The stretch of surface at issue here is mostly polar: serines, threonines and asparagines on exposed loops, joined by two histidines, an aspartate and a few larger residues, Tyr149, Trp150 and Pro113. A binder that covers such groups without offering them hydrogen bonds pays a price, yet there is little greasy surface to make up for it. How should a small protein divide its side chains between polar partners and the few places where packing is possible?

The target is a C40 family peptidase from Peptostreptococcaceae, a member of a family best known for cutting bacterial cell wall peptides. Every structure and every outcome described below was computed, and none was measured in a laboratory.

Target sequence: SVNGVEGYVSTSYLSSTKPSTSGSSSSSSSNSSTSVSVDKVLDFAHQQLGKPYVWGAQGPNSFDCSGLIYYVYKNAANITLPRTSVEQSKFGTTVSKSNLKAGDLVFFDTNGPNNGAVSHVGIYAGEGQLIHASSSNKKIVKVNMETSYWNNTYVVAKRVL

The binder is a 63-residue helical miniprotein. Its first helix, the loop after it and its second helix supply nearly all of the modelled contacts.

Starting binder sequence: MPEYKREANEVMETGEGPGALYNMVMGVLKSDKYTPEEKRDLLDYVKKNYPYEYEMYIRKYLQ

A model of the two together, with the target as the first chain:
Amino acid sequence: SVNGVEGYVSTSYLSSTKPSTSGSSSSSSSNSSTSVSVDKVLDFAHQQLGKPYVWGAQGPNSFDCSGLIYYVYKNAANITLPRTSVEQSKFGTTVSKSNLKAGDLVFFDTNGPNNGAVSHVGIYAGEGQLIHASSSNKKIVKVNMETSYWNNTYVVAKRVL
Amino acid sequence: MPEYKREANEVMETGEGPGALYNMVMGVLKSDKYTPEEKRDLLDYVKKNYPYEYEMYIRKYLQ
């Protein structure tokens, strides 16, 4: 539930309280372009919070689950992903759940028993949080994914950055 | 109220996809984090409070 989301409160969200405003400019390693791309992806994903869920939509004003992913990566990282969640789940490098990093894509089977048939996707936002286009909430939300429901529906995670 | 009962109520409101309660319940039953007593407590709670979902999506996977 949006108002009852465990470990997350939308009013304490992230407008400029996330301490990324000046700190990332001092990271000058060979991975600095990857770190900058992750920050851009996450910032842009957060900007989509609250926009409506519409099946088949891919932005800018509304999204379905994979449409959100497509839009965010295209615009924030200049990476054109496949359009459907099934195809997205085959793109990039497979990462284990224990090695999830912010920006990773997390795929779920939400159509009854989990048979590994990907039907849903979100962006891992760090700290156990998932940004996804929720058909049940009818909008883009940020939720705690460390729950029995999300654990049981989890299929695979992919790193694109 | 135990966290697993709160989660059951929450997925009934905003869980993704059909059978969200089923997936939440199976997540608890497969987990080593909960005792057999807690698992039974969840099943009794769901049977009492969400009897349709219990009968349609959950009962057949327990028997």

The first design changed two residues in the binder's loop: glutamate 16 to aspartate and proline 18 to aspartate. Glu16 was the busiest residue in the interface. Its side chain hydrogen-bonded to the target's Ser134, Ser135 and Ser136 and packed against Thr110, His120, His132 and Trp150, while Pro18 packed on Asn111 and paired backbone to backbone with Gly112. The modelled interaction got much weaker, and no reliable pose emerged to show new contacts. Aspartate keeps the charge of glutamate but is shorter, so it may not have reached the same serines.

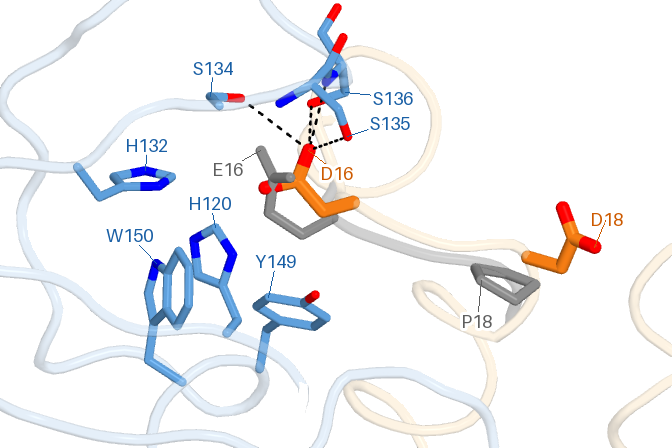
Glutamate 16 to aspartate and proline 18 to aspartate, with the old side chains in gray, the new ones in orange and target residues including Ser134, Ser135, Ser136 and Trp150 in blue. Throughout, dashed lines are the polar contacts of just the one model drawn; a bond that most other predictions lack is treated as absent in the text.

Next came glutamate 7 to methionine and threonine 14 to glutamate, both on the first helix. Glu7 used its side chain to hydrogen-bond to the target's Thr147 and to the backbone of Ser148 and Tyr149. Thr14 packed on Asn137, and its own backbone hydrogen-bonded to Ser136. This pair was strongly disfavored by the calculation, with no dependable view of the new contacts. Methionine cannot replace the hydrogen bonds of Glu7, which is a likely part of the loss.

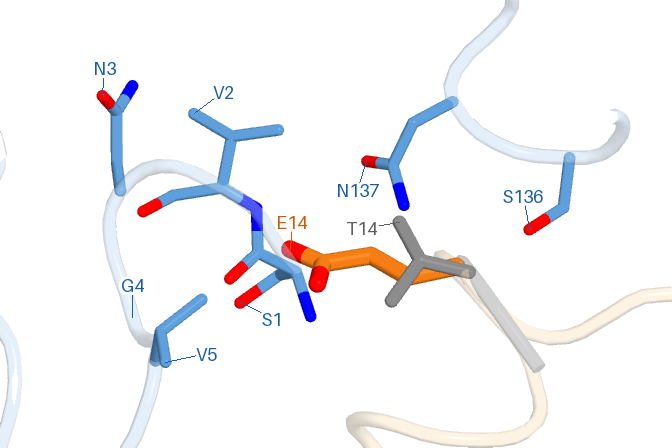
Threonine 14 to glutamate, modelled onto the parent pose near the target's Ser136 and Asn137.

Another design combined glutamate 10 to alanine, on the first helix, with alanine 20 to leucine, at the start of the second. Glu10 had no steady contact with the target; Ala20 packed on Tyr149. Computed binding went down sharply, and the model could not place the new side chains with confidence. Leucine is larger than alanine, so crowding against Tyr149 is a plausible cause.

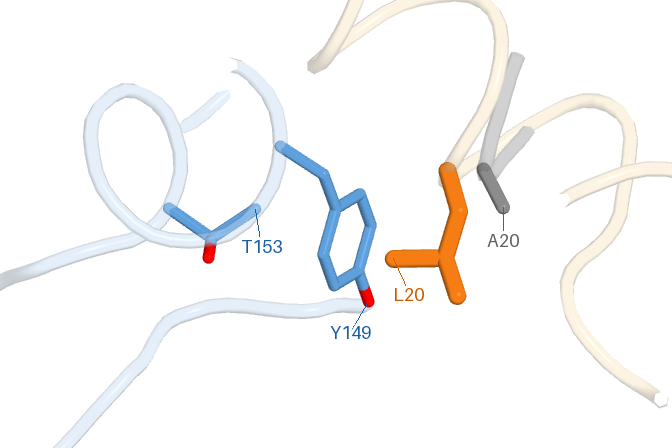
Alanine 20 to leucine, modelled onto the parent pose beside the target's Tyr149 and Thr153.

Glutamate 10 changed again, this time to glutamine, together with asparagine 23 to histidine on the second helix. Asn23 was a well-connected residue: its side chain hydrogen-bonded to Asn152 and to the backbone of Gly112, its own backbone also bonded to Asn152, and it packed on Tyr149 and Thr153. The design came out behind in the prediction, though not by the wide margin of the earlier ones. Without a trustworthy pose, the contacts cannot say which change was responsible.

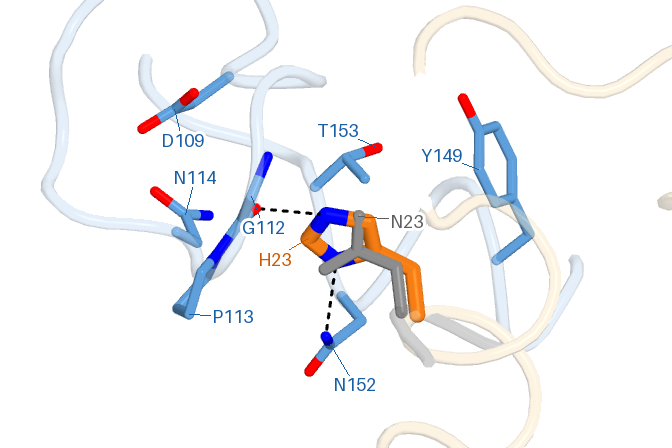
Asparagine 23 to histidine, near the target's Gly112, Pro113, Tyr149 and Asn152.

The same glutamate 10 to glutamine change then appeared with glutamate 16 to tryptophan. As before, Glu10 touched nothing steadily, while Glu16 held the target's serine cluster. The pair was predicted to impair binding severely, and its new contacts stayed unresolved. Tryptophan is bulky and carries no negative charge, so it would be a poor stand-in for glutamate among those serines.

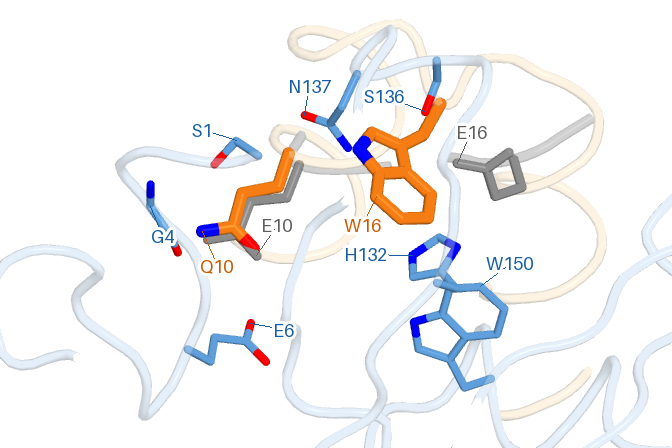
Glutamate 16 to tryptophan and glutamate 10 to glutamine, modelled onto the parent pose, with the target's His132, Ser136 and Trp150 among the residues drawn.

Threonine 14 to isoleucine was paired with glycine 27 to tyrosine. Thr14 sat against the target's Asn137, and Gly27, on the second helix, only grazed Ser148 and Asn152. The calculation put this design far behind the parent sequence, again without a clear picture of the interface. Isoleucine offers no polar group to Asn137, and tyrosine is far larger than glycine; either could have contributed.

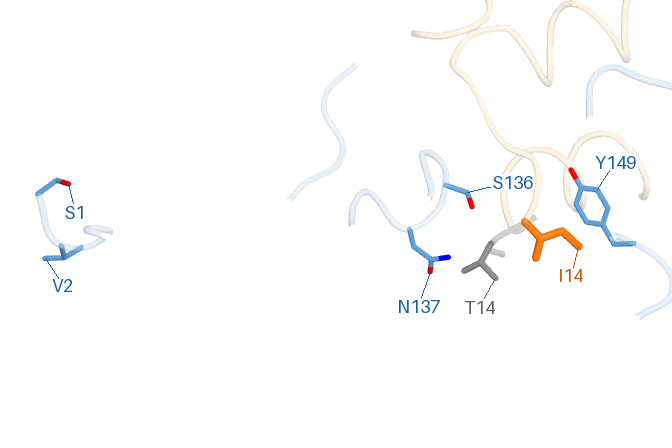
Threonine 14 to isoleucine, near the target's Ser136, Asn137 and Tyr149.

Asparagine 23 to glutamate came with tyrosine 61 to histidine. Asn23 made the hydrogen bonds to Gly112 and Asn152 described above, whereas Tyr61, on the last helix, had only a slight contact with the target's Pro113. The modelled interaction became far weaker, and the altered contacts could not be read. Glutamate brings a negative charge to a place where a neutral side chain had fitted, which may have been costly.

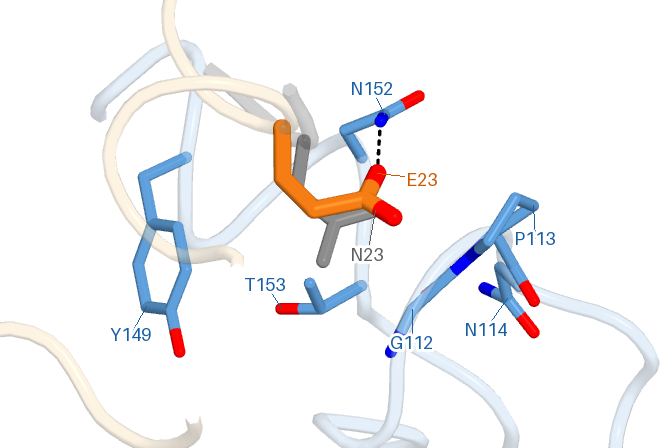
Asparagine 23 to glutamate, near the target's Gly112, Pro113, Asn152 and Thr153.

Two changes already seen apart were then joined: glutamate 16 to aspartate and alanine 20 to leucine. One altered the residue bonded to the serines, the other the small residue packed on Tyr149. Together they were heavily disfavored by the calculation. No confident contacts were available, but a shorter acid at 16 and a larger side chain at 20 are both reasonable suspects.

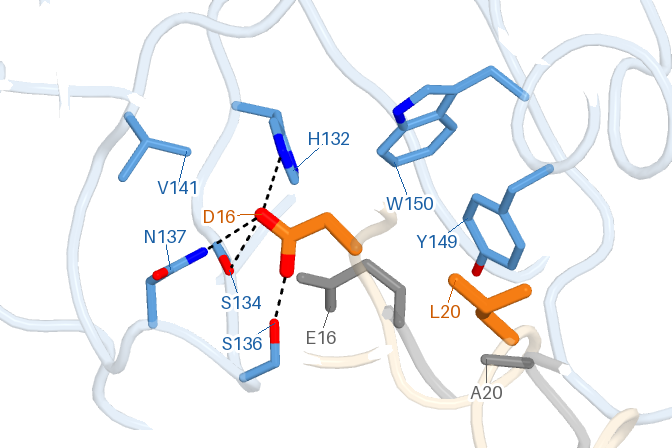
Glutamate 16 to aspartate and alanine 20 to leucine, with the target's Ser134, Ser136, Tyr149 and Trp150 among the residues drawn.

The second helix was next, with methionine 26 to glutamine and glycine 27 to isoleucine. Both residues lay at the edge of the interface: Met26 made a marginal contact with the target's Asn152, and Gly27 did the same with Ser148 and Asn152. Even so, computed binding dropped a long way, and the pose was too uncertain to interpret. Isoleucine adds bulk where glycine had none, so a clash is possible.

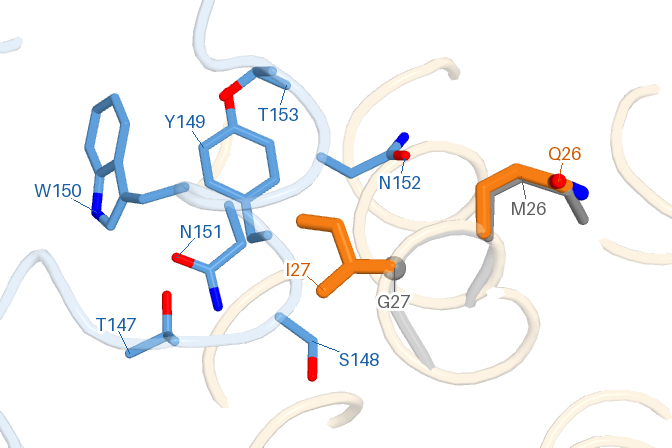
Glycine 27 to isoleucine and methionine 26 to glutamine, modelled onto the parent pose near the target's Ser148, Tyr149 and Asn152.

Glutamate 3 to glutamine and glutamate 10 to glutamine removed two negative charges from the first helix. Neither glutamate had a steady contact with the target. The design was nonetheless predicted to bind less well than the parent sequence, by a clear but not extreme margin. The contacts do not explain this result.

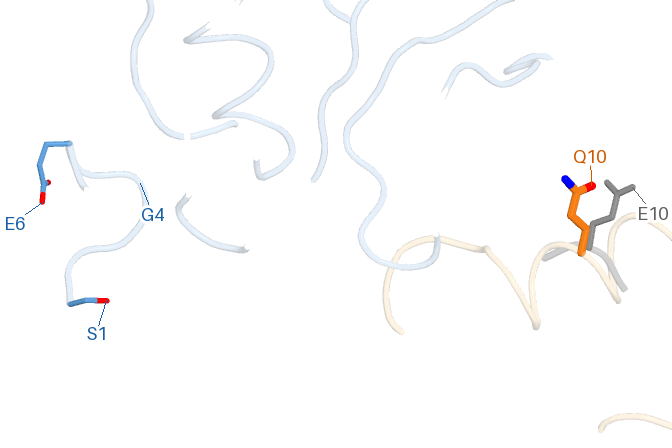
Glutamate 10 to glutamine, with the target's Ser1, Gly4 and Glu6 drawn.

Threonine 14 to histidine was combined with tyrosine 61 to arginine. Thr14 packed on the target's Asn137 while its backbone bonded to Ser136, and Tyr61 lightly touched Pro113. This design came out ahead in the prediction, so both changes passed into the parent sequence. His14 kept the earlier contacts and added a hydrogen bond to Asn137, while Arg61 now packed on Pro113. A polar side chain meeting a polar asparagine probably helped, although the two changes were never separated.

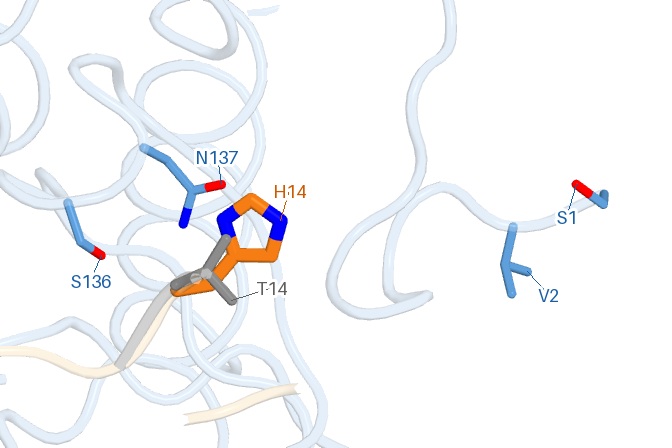
Threonine 14 to histidine, near the target's Ser136 and Asn137.

With His14 and Arg61 in place, asparagine 23 to histidine returned, now beside isoleucine 58 to valine on the last helix. Asn23 still bonded to the target's Gly112 and Asn152; Ile58 had no steady contact. The calculation strongly disfavored the pair, and the new arrangement was not resolved. Nothing in the contacts shows whether the histidine, the valine or both were to blame.

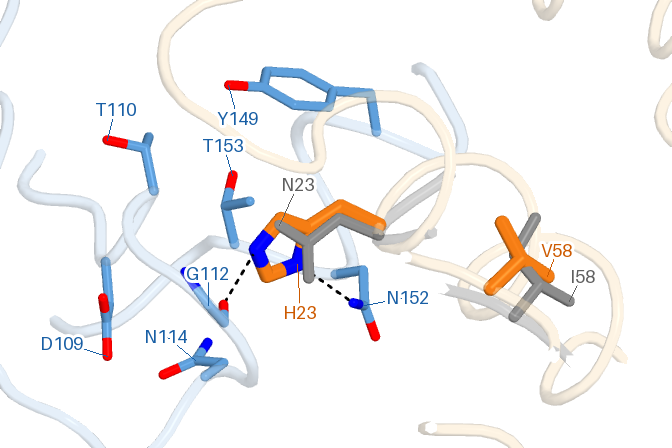
Asparagine 23 to histidine alongside isoleucine 58 to valine, with the target's Gly112, Asn114, Tyr149 and Asn152 among the residues drawn.

Histidine 14 to valine and alanine 20 to tyrosine followed. His14 supplied the recently gained hydrogen bond to the target's Asn137, and Ala20 rested on Tyr149. Predicted binding fell steeply, with no firm pose for either new residue. Valine cannot make a side-chain hydrogen bond, and tyrosine is much bigger than alanine, so both swaps look unfavorable.

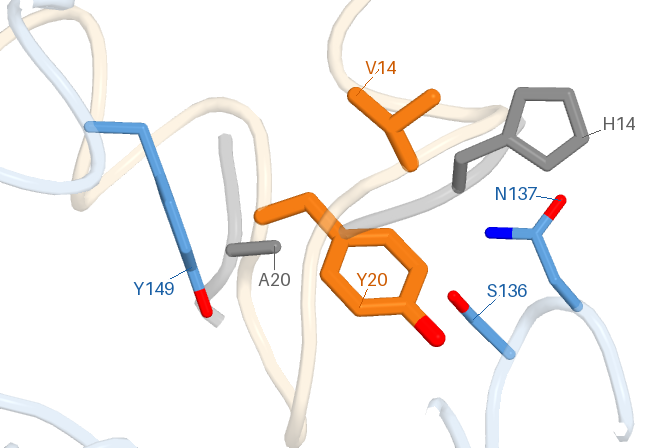
Histidine 14 to valine and alanine 20 to tyrosine, near the target's Ser136, Asn137 and Tyr149.

Another design altered two hydrogen-bonding residues at once: glutamate 16 to lysine and asparagine 23 to glutamate. Glu16 served the target's serines, and Asn23 served Gly112 and Asn152. The result was a much weaker modelled interaction and no usable view of the contacts. Each change altered the charge at a well-connected position, a likely source of trouble.

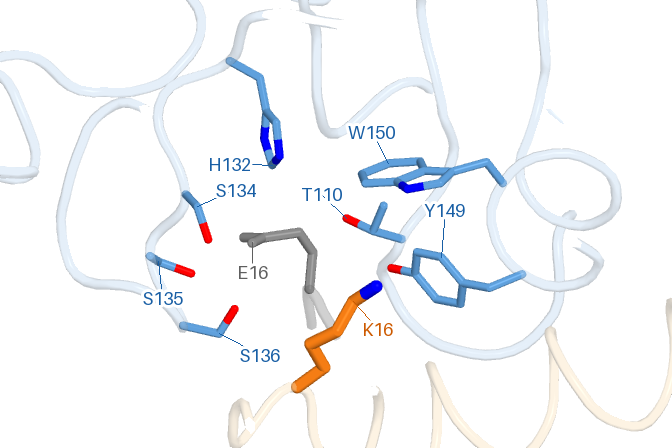
Glutamate 16 to lysine, modelled onto the parent pose near the target's Ser134, Ser135 and Ser136.

Glutamate 7 to glutamine was tested with glutamate 16 to aspartate. Glu7 bonded to the target's Thr147 and to the backbone of Ser148 and Tyr149, while Glu16 held the serine cluster. The design fell far behind the parent sequence in the prediction, and its contacts remained uncertain. Glutamine keeps the size of glutamate but loses its charge, and aspartate does the reverse, so perhaps these sites need both features.

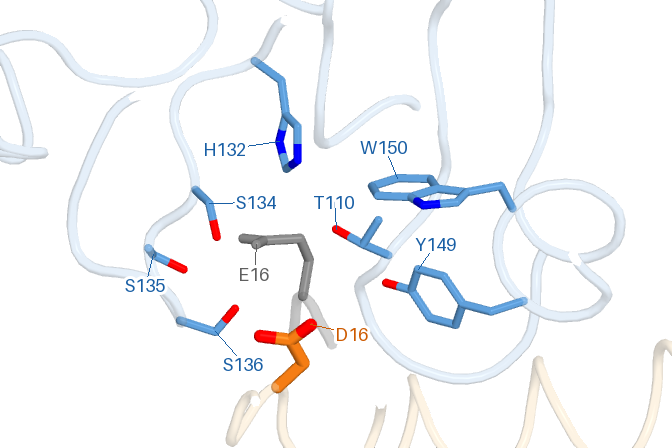
Glutamate 16 to aspartate, modelled onto the parent pose near the target's Ser134, Ser135, Ser136 and Trp150.

Alanine 20 to methionine and tyrosine 22 to phenylalanine both fell on the second helix. Ala20 packed on the target's Tyr149, and Tyr22 on Pro113. Computed binding went down by a large amount, without a reliable pose. Since phenylalanine keeps the aromatic ring, the added bulk at 20 is the easier explanation, but the pairing leaves this open.

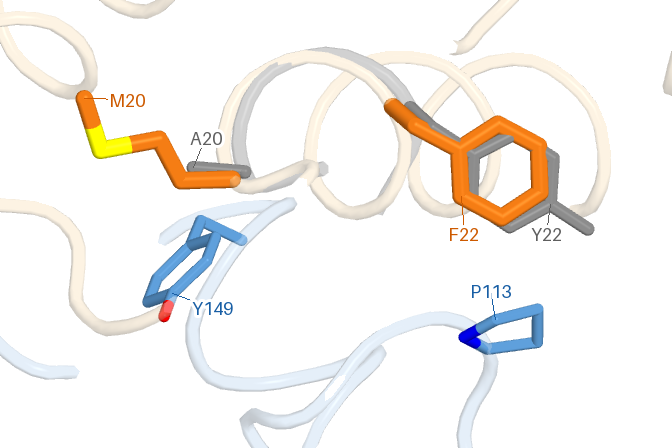
Tyrosine 22 to phenylalanine and alanine 20 to methionine, near the target's Pro113 and Tyr149.

Glycine 19 to isoleucine, in the loop, was joined by asparagine 23 to histidine. Gly19 had no steady contact, and Asn23 had its familiar bonds to the target's Gly112 and Asn152. The pair was favored by the calculation and became part of the parent sequence. Ile19 packed on Gly112 and Pro113. His23 kept its side-chain hydrogen bonds and added packing on Pro113 and Asn114, though the backbone bond from position 23 to Asn152 was gone. Glu16 also lost its packing on Trp150, and Pro18 its backbone pairing with Gly112. Extra nonpolar contact around Pro113 may have outweighed these losses.

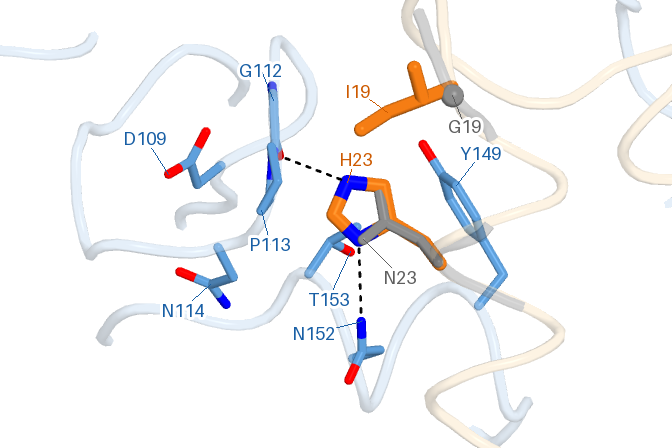
Asparagine 23 to histidine and glycine 19 to isoleucine, with the earlier binder laid onto the new pose near the target's Gly112, Pro113 and Asn114.

Last came glutamate 13 to lysine, on the first helix, and valine 28 to threonine, on the second. Glu13 had no steady contact, and Val28 barely met the target's Ser148. This design was predicted to improve binding, and both changes were kept. Thr28 formed a hydrogen bond to Ser148, while Lys13 made only a faint contact with Ser136. Exchanging a nonpolar side chain for a polar one beside a serine is the more visible gain, but lysine's share is unknown.

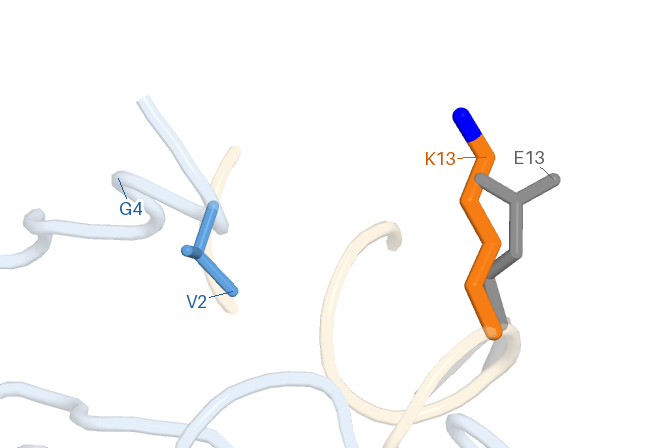
Glutamate 13 to lysine, with the target's Val2 and Gly4 drawn.

That design is the best overall, and its predicted binding is far stronger than that of the starting sequence. It carries Lys13, His14, Ile19, His23, Thr28 and Arg61.

Final binder sequence: MPEYKREANEVMKHGEGPIALYHMVMGTLKSDKYTPEEKRDLLDYVKKNYPYEYEMYIRKRLQ

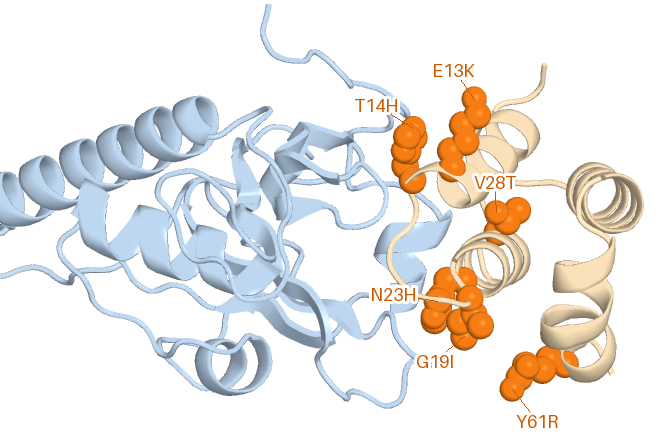
The whole final complex, with the target in pale blue, the binder in pale orange and the side chains that differ from the start shown as orange spheres.

What this target seems to want is a binder that answers its polar loops in kind and packs only where there is room. The predictions favor glutamate at 16, facing Ser134, Ser135 and Ser136: aspartate, tryptophan and lysine all appeared in losing designs. They also favor glutamate at 7, beside Thr147 and Ser148, where methionine and glutamine did no better. Every change came with a partner, so these are patterns and not isolated proofs.

At 14, a neutral side chain able to hydrogen-bond to Asn137 looks best; histidine did well there, while glutamate, isoleucine and valine did not. At 28, threonine suits Ser148. Position 20 should probably stay small against Tyr149, since leucine, methionine and tyrosine all accompanied large losses. Glycine at 27 is worth keeping for the same reason, with less evidence.

Around Pro113, the predictions favor nonpolar packing from Ile19 together with Tyr22 and His23. Histidine at 23 carries a caution: it lost in two pairings and succeeded only beside Ile19, so its value may depend on its neighbors. Glutamate at 23 is best avoided. Finally, Glu10 deserves respect despite touching nothing steadily, because every design that replaced it was predicted to bind less well, for reasons the contacts do not reveal.